User: The target is Stage 0 sporulation protein A homolog.

Target sequence: MIHVLIVDDSVFSQKVTANLLKKVMQGEVIEISFASDGEEGLEKFRNLKPDFIFIDLLMPKLSGAELVRIVQKEGGSGVVVVTADVQKSVREEIEAQNVLAFVNKPLNDEKMRLLCDRMIKDDKNGSGMLSL

Starting minibinder: SLSEAEEAEIRAVEVKNQIELLKNMKEEGSPAEEKKALLSELSIKHLEALAKMAREQGLPDLEAYGREVLPKHKAEEAAAQ

Structure prediction before any mutation:
């Protein structure tokens, strides 16, 4: 079973992301949890210890970039950033942290398939960051 | 900065994903009310694009839900201006 935490301040976006993930990962047993801001995301990361955490950088309270830094510092793996356009400096900061993947919104079937292929291979930090 | 054409292309992909979610939702209770609550998160431009695509795909329930939500958004926007 694979446990995924989705951190995004839009309930619609959370559900769309979860729907695409389930569609592409047919045949895998997946548990999906949600958080609506960075503070809730960090609390759930610590309590649930998910296999993968999907983080939108553009959120209220604790920013997504700060959440990525904290999760990586606390030994988290399987960090997937899914976000709208961000400044080049923010993207470079995330790349320096060697997260599993950086995915520009909008998601589509092909992006999700490539992401899920990487997640199934369980090559969380071995091949460098997947950029979609 | 994105052009208006680029924004419309992004919106179309987002709407496609949203319709895919909404048409396949099977929930206990009141799935119509849950769908309308989600639609209420969308901007006027997004709702118009979604209703148009739902009509084009032959999804009359989703088109009707979008049409039900639109007047409230337009009234709220007008009152705020």
């Amino acid at each position: 079973m694979i446990h995924v935490l989705i951190v995004d301040d839009s309930v619609f976006s959370q559900k769309v992301t979860a729907n695409l993930l389930k569609k592409v990962m047919q045949g895998e047993v997946i548990e999906i949890s949600f958080a609506s801001d960075g503070e809730e995301g960090l609390e759930k990361f610590r309590n649930l210890k998910p296999d993968f955490i999907f983080i939108d950088l553009l959120m209220p309270k604790l920013s997504g970039a700060e959440l990525v830094r904290i999760v990586q510092k606390e030994g988290g793996s399987g960090v997937v950033v899914v976000t709208a356009d961000v400044q080049k400096s923010v993207r470079e900061e995330i790349e320096a942290q060697n997260v599993l993947a950086f995915v520009n919104k909008p998601l589509n079937d092909e992006k999700m398939r490539l992401l899920c292929d990487r997640m199934i291979k369980d090559d969380k930090n071995g091949s460098g960051m997947l950029s979609l | 900065s994105l052009s208006e054409a680029e924004e419309a292309e992004i919106r179309a992909v987002e709407v496609k994903n949203q319709i895919e979610l909404l048409k396949n939702m099977k929930e206990e209770g009141s799935p119509a009310e849950e769908k309308k609550a989600l639609l209420s998160e969308l901007s006027i431009k997004h709702l118009e694009a979604l209703a148009k695509m739902a009509r084009e795909q032959g999804l009359p329930d989703l088109e009707a839900y979008g049409r039900e939500v639109l007047p409230k958004h337009k009234a709220e926007e007008a009152a705020a201006q």

Advisor: All structures and binding effects discussed here are computed, not measured.

User: P60T in the binder would impair recognition of the target. True?

Advisor: Not true; predicted recognition stays about level. Pro60 sits in helix 4 and makes no lasting contact with the target, and neither does threonine. The parent sequence, meaning the best design so far, stays as it is.

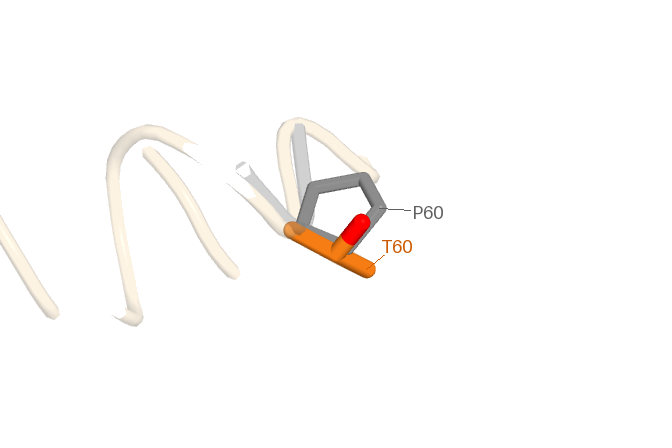
P60T, with the old side chain gray and the new one orange; target residues, blue in close-ups, are too distant to appear here. Here and below, any dashes link polar atoms that lie close in one sampled model; the text goes by what most predictions agree on, which may be fewer bonds.

User: Is complex formation favoured or disfavoured by V13K, Q18H and E41Y together?

Advisor: Disfavoured, in the prediction. In the parent sequence, Val13 and Gln18 of helix 1 rest against the target's Pro106 and Phe12 respectively, while Glu41 of helix 2 hydrogen-bonds to the target's Ser10 and the backbone of Phe12.

The mutant docks differently. Lys13 has no stable partner, His18 meets target Leu58, and Tyr41 lies against target Leu57, Leu58, Ser63 and Ala65, with a hydrogen bond to Ser63 and a backbone one to Gln87. These contacts apparently fail to replace the old ones, though no single swap can be blamed. None is kept.

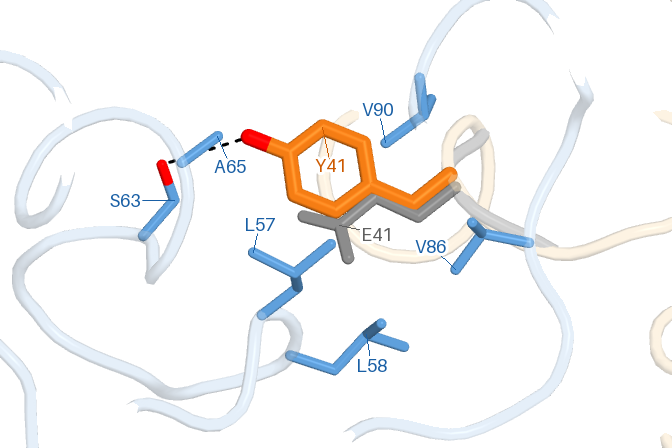
E41Y, with the old binder laid onto the new pose, near target Leu57, Leu58, Ser63 and Ala65.

User: Should I prioritize L21W when choosing which binders to make?

Advisor: No, deprioritize it; predicted binding falls sharply. Leu21 in helix 1 nestles among the target's Phe12, Lys15, Val16 and Asn19. With tryptophan, no reliable complex emerges. The side chain is still hydrophobic, so the likely trouble is a ring too large for the space. Leucine stays.

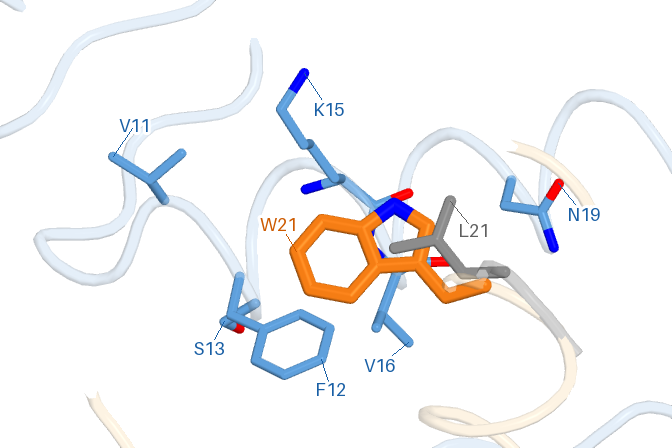
L21W laid onto the parent's pose, among target Phe12, Lys15, Val16 and Asn19.

User: L50F would impair recognition of the target. True?

Advisor: Not true; recognition is predicted to improve. Position 50 in helix 3 has no persistent target contact with either side chain, but the binder's Leu39 now leans against target Phe12. The larger ring may adjust how the binder's helices fit together, bringing Leu39 into reach. L50F joins the parent sequence.

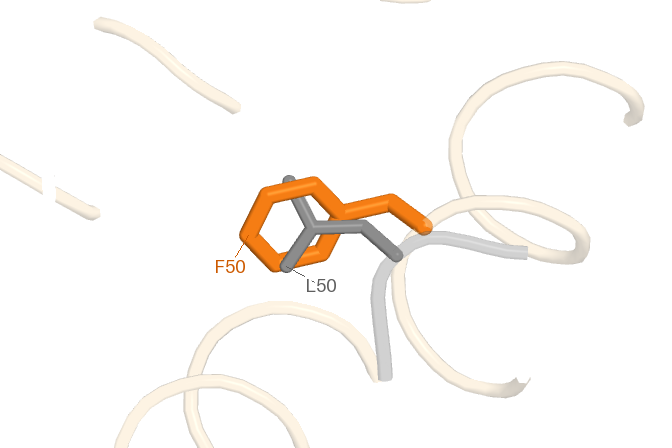
L50F, with no target residue near enough to draw.

User: Do N17R, L21R and E41F together favour or disfavour complex formation?

Advisor: They strongly disfavour it in the prediction, leaving no trustworthy docking. In the parent sequence, Asn17 touches target Val16 and hydrogen-bonds to the backbone of target Leu107, and Leu21 fills its largely nonpolar niche. Glu41 hydrogen-bonds to the target's Ser10 and the backbones of Val11 and Phe12.

A phenylalanine side chain cannot make those bonds, and the arginines bring length and charge to close-fitting sites. Any of these could contribute, and all are dropped.

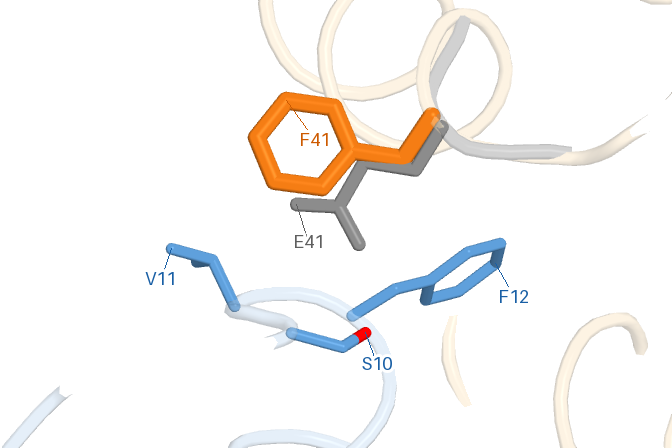
E41F laid onto the parent's pose, beside target Ser10, Val11 and Phe12.

User: Does R55K deserve priority?

Advisor: Not particularly; expected binding is essentially unchanged. The swap preserves a positive charge in helix 3, where neither residue engages the target. The parent sequence keeps Arg55.

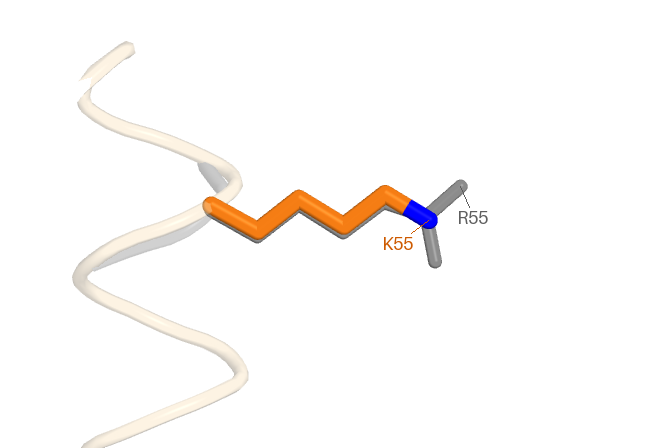
R55K, with no target residue within drawing range.

User: A mutant with L2A, L21V and L22Y would recognize the target less well. True?

Advisor: True, predicted recognition is much poorer. Ala2, in a loop, gives up leucine's faint touch on target Asp85. Val21 keeps the same target neighbours as leucine, but Tyr22 in helix 1 loses Leu22's contact with target Phe12. The binder's Leu39 and Glu41 also stop pressing against that ring, and Glu41 loses its bond to the backbone of target Val11.

New contacts from Glu14 to target Pro106 and from Asn24 to target Asn19 do not compensate. A looser fit around Phe12 is a plausible cause, though the swaps cannot be separated. The parent sequence stands.

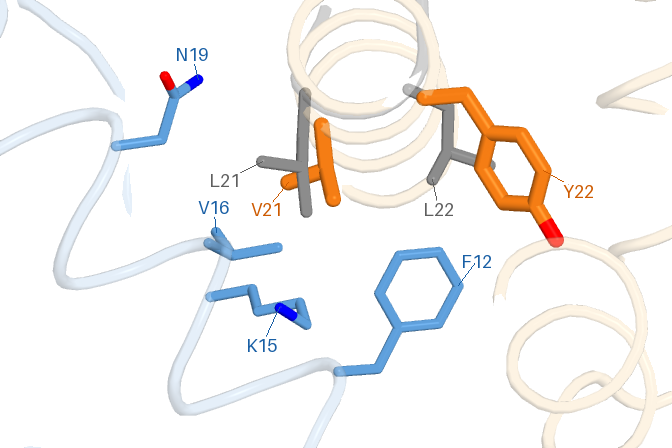
L21V and L22Y, with target Phe12, Lys15, Val16 and Asn19.

User: Is complex formation favoured or disfavoured by H73N?

Advisor: Neither; modelled formation is about the same. His73 in helix 4 has no regular partner on the target, and the smaller asparagine finds none either. The swap is not carried forward.

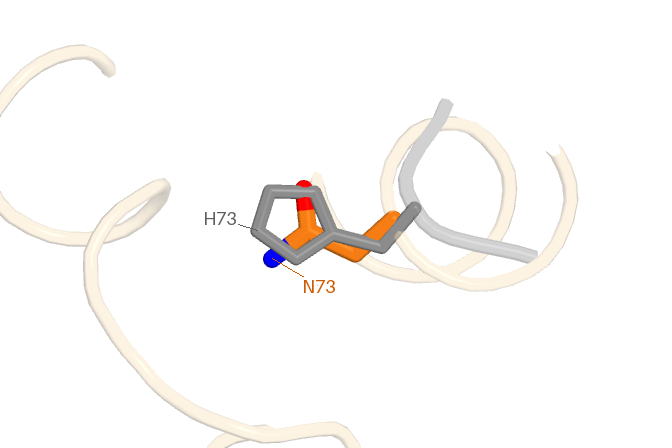
H73N, with no target residue close enough to show.

User: Should I prioritize a mutant combining I10M, E20N and L38N?

Advisor: No; computed binding drops steeply, and the mutant cannot be placed with confidence. In the parent's helix 1, Ile10 rests on target Pro106 and Glu20 grazes target Asn19. Leu38 in helix 2 lies against target Val11, Phe12 and Lys15. Polar asparagine probably suits that greasy patch poorly, but the altered shape at 10 or the lost charge at 20 may also matter. All three swaps are discarded.

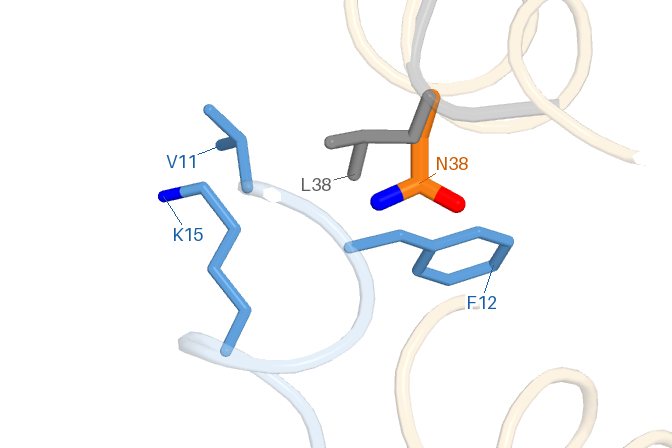
L38N laid onto the parent's pose, next to target Val11, Phe12 and Lys15.

User: L21K would impair recognition of the target. True?

Advisor: True, severely so in the prediction, with no dependable bound arrangement. Lysine would put a positive charge where Leu21 meets the target's nonpolar Phe12 and Val16, right beside its positive Lys15. Taken with tryptophan, this suggests that the site selects for both size and hydrophobicity. Leu21 remains.

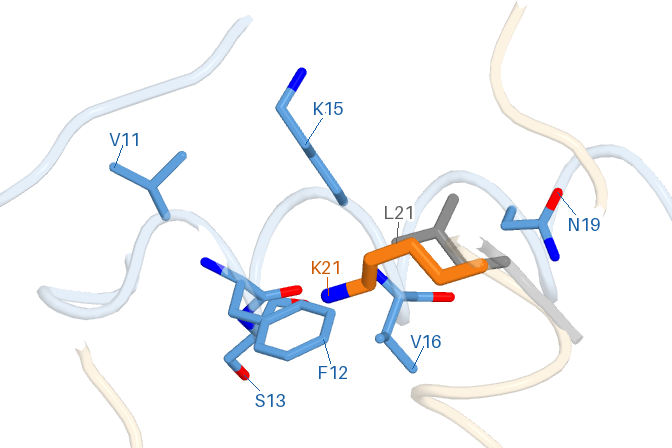
L21K laid onto the parent's pose, among target Phe12, Lys15, Val16 and Asn19.

User: Does E27K favour or disfavour complex formation?

Advisor: It is predicted to favour it. Neither residue at this helix 1 position holds onto the target, but nearby binder residues gain contacts. Asn24 hydrogen-bonds to target Asn19, and Glu20 forms a salt bridge with target Lys23, while also nearing the like-charged target Asp109. The charge reversal may help indirectly, by letting this stretch of helix settle against the target. E27K enters the parent sequence alongside L50F.

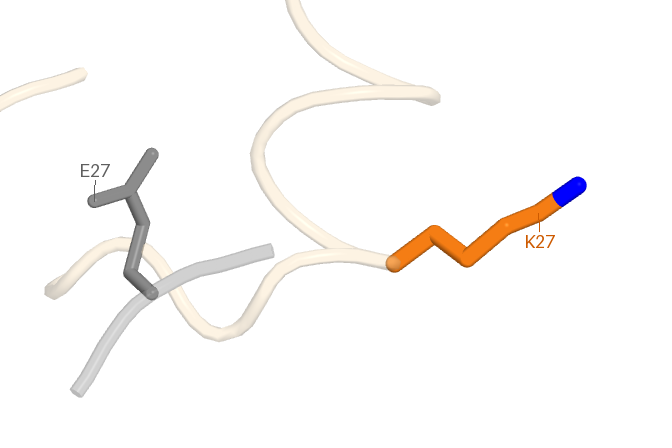
E27K, with the old binder laid onto the new pose and no target residue near enough to draw.

User: Should L38A be high on my list to make?

Advisor: No, deprioritize it; expected binding falls a long way, and no convincing complex remains. Alanine keeps helix 2 nonpolar at this spot, but is probably too short to cover target Val11, Phe12 and Lys15 as leucine does. This single swap shows that Leu38 matters to the prediction in its own right, and leucine is retained.

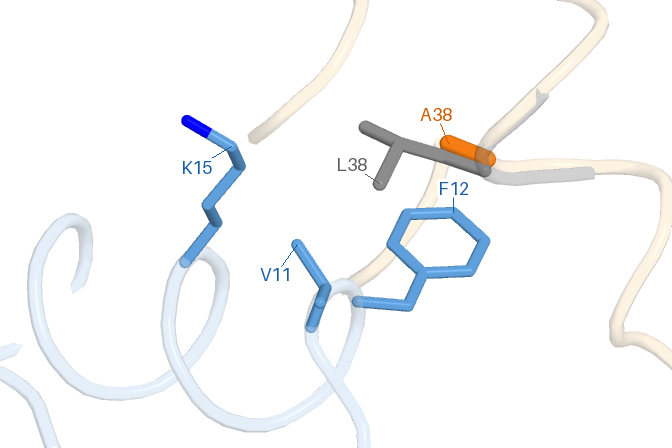
L38A laid onto the parent's pose, facing target Val11, Phe12 and Lys15.

User: E20Q would impair recognition of the target. True?

Advisor: True, modelled recognition is greatly impaired, and the binder's placement becomes uncertain. Glu20 lies against target Lys23 and forms a salt bridge with it, close to target Asp109. Glutamine is nearly the same shape but neutral, which suggests that negative charge is useful here despite the neighbouring aspartate. The swap is rejected.

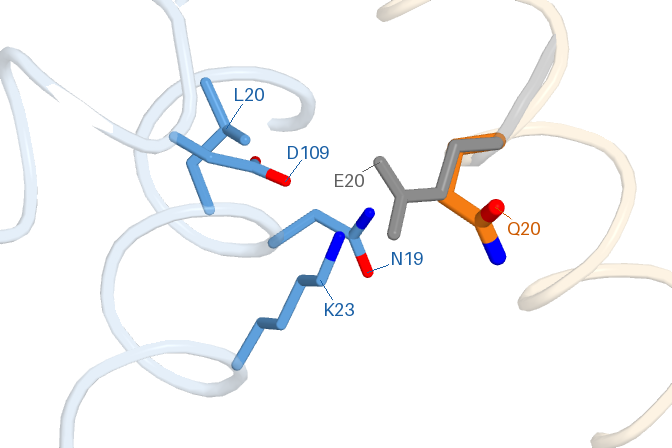
E20Q laid onto the parent's pose, near target Asn19, Leu20, Lys23 and Asp109.

User: Is complex formation favoured or disfavoured by E20D?

Advisor: Neither; predicted formation hardly changes. The shorter Asp20 only brushes target Asn19, losing both the salt bridge to target Lys23 and the close approach to target Asp109. Elsewhere, binder Glu14 meets target Pro106, and binder Lys16 nears the like-charged target Lys23.

Since aspartate is tolerated and glutamine is not, the negative charge seems to matter more than that particular salt bridge. The parent sequence keeps Glu20.

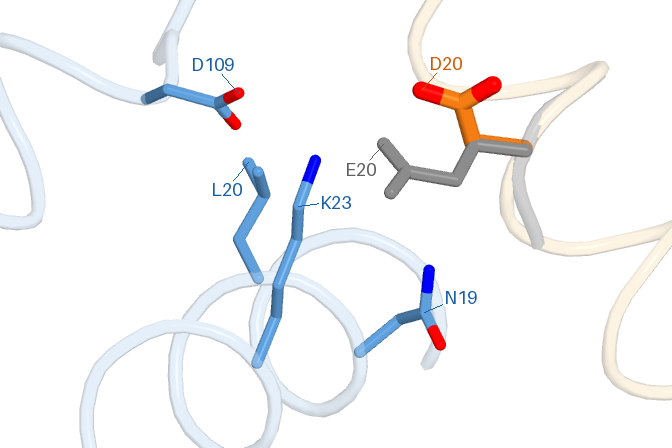
E20D, with target Asn19, Leu20, Lys23 and Asp109.

User: Should I prioritize a mutant with K23T, K35M and M53R?

Advisor: Yes, prioritize it; predicted binding rises. These binder positions lie in helices 1, 2 and 3 respectively, and none has a lasting target contact before or after. The only addition at the interface is binder Lys16 approaching target Lys23, a pairing of like charges, so the contacts do not explain the gain. All three swaps enter the parent sequence, with none singled out for credit.

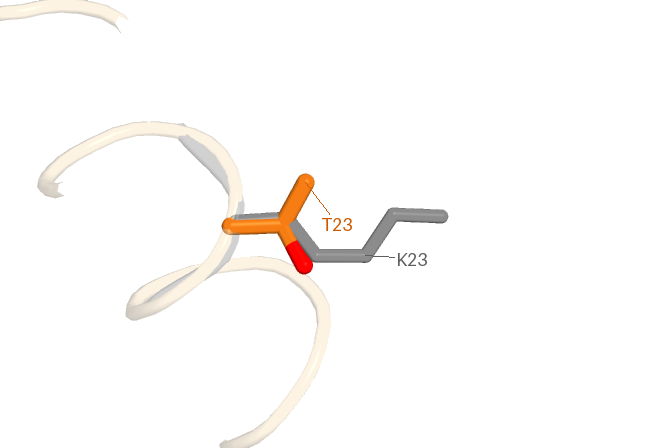
The binder's K23T, with no target residue close enough to appear.

User: D61E would impair recognition of the target. True?

Advisor: Not true; computed recognition holds about steady. The swap lengthens an acidic side chain in helix 4, and neither version engages the target. Asp61 stays.

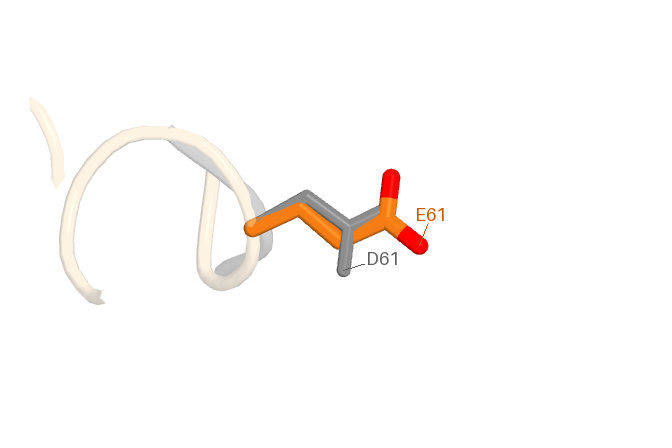
D61E, with no target residue within drawing range.

User: Which design is best overall?

Advisor: The one carrying K23T, E27K, K35M, L50F and M53R: SLSEAEEAEIRAVEVKNQIELLTNMKKEGSPAEEMKALLSELSIKHLEAFAKRAREQGLPDLEAYGREVLPKHKAEEAAAQ

It is predicted to bind far better than the starting design, with a confidently modelled interface. None of its new side chains makes steady contact with the target, so their benefit appears to be indirect.

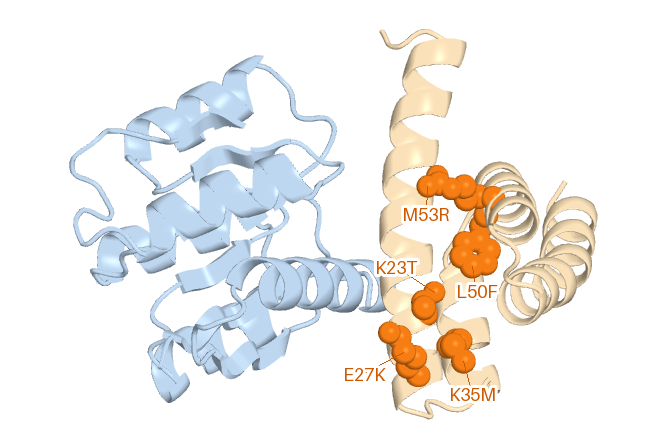
The final complex, with the target pale blue, the binder pale orange and side chains that differ from the start as orange spheres.

User: What does this target want from a binder?

Advisor: The predictions favour a hydrophobic cradle around target Phe12, built from the binder's Leu21, Leu22, Leu38, Leu39 and Leu42, with Gln18 alongside. Leucine fares best among the residues tried at 21 and 38. The binder's Ile10 and Val13 add nonpolar cover for target Pro106.

Polar contacts surround that core in the favoured design, although most are not tested singly. Binder Glu41 bonds to target Ser10 and the adjoining backbone, Asn17 to the backbone of target Leu107, and Asn24 to target Asn19. Binder Glu34 and Glu20 pair with target Lys15 and Lys23 respectively, and position 20 accepts either acidic residue.

The predictions argue against a bulky ring or positive charge at 21, a tiny side chain at 38, a neutral amide at 20, and combinations that disturb Glu41 or loosen the cradle. They favour keeping these contact residues intact and seeking gains in the positions around and behind them.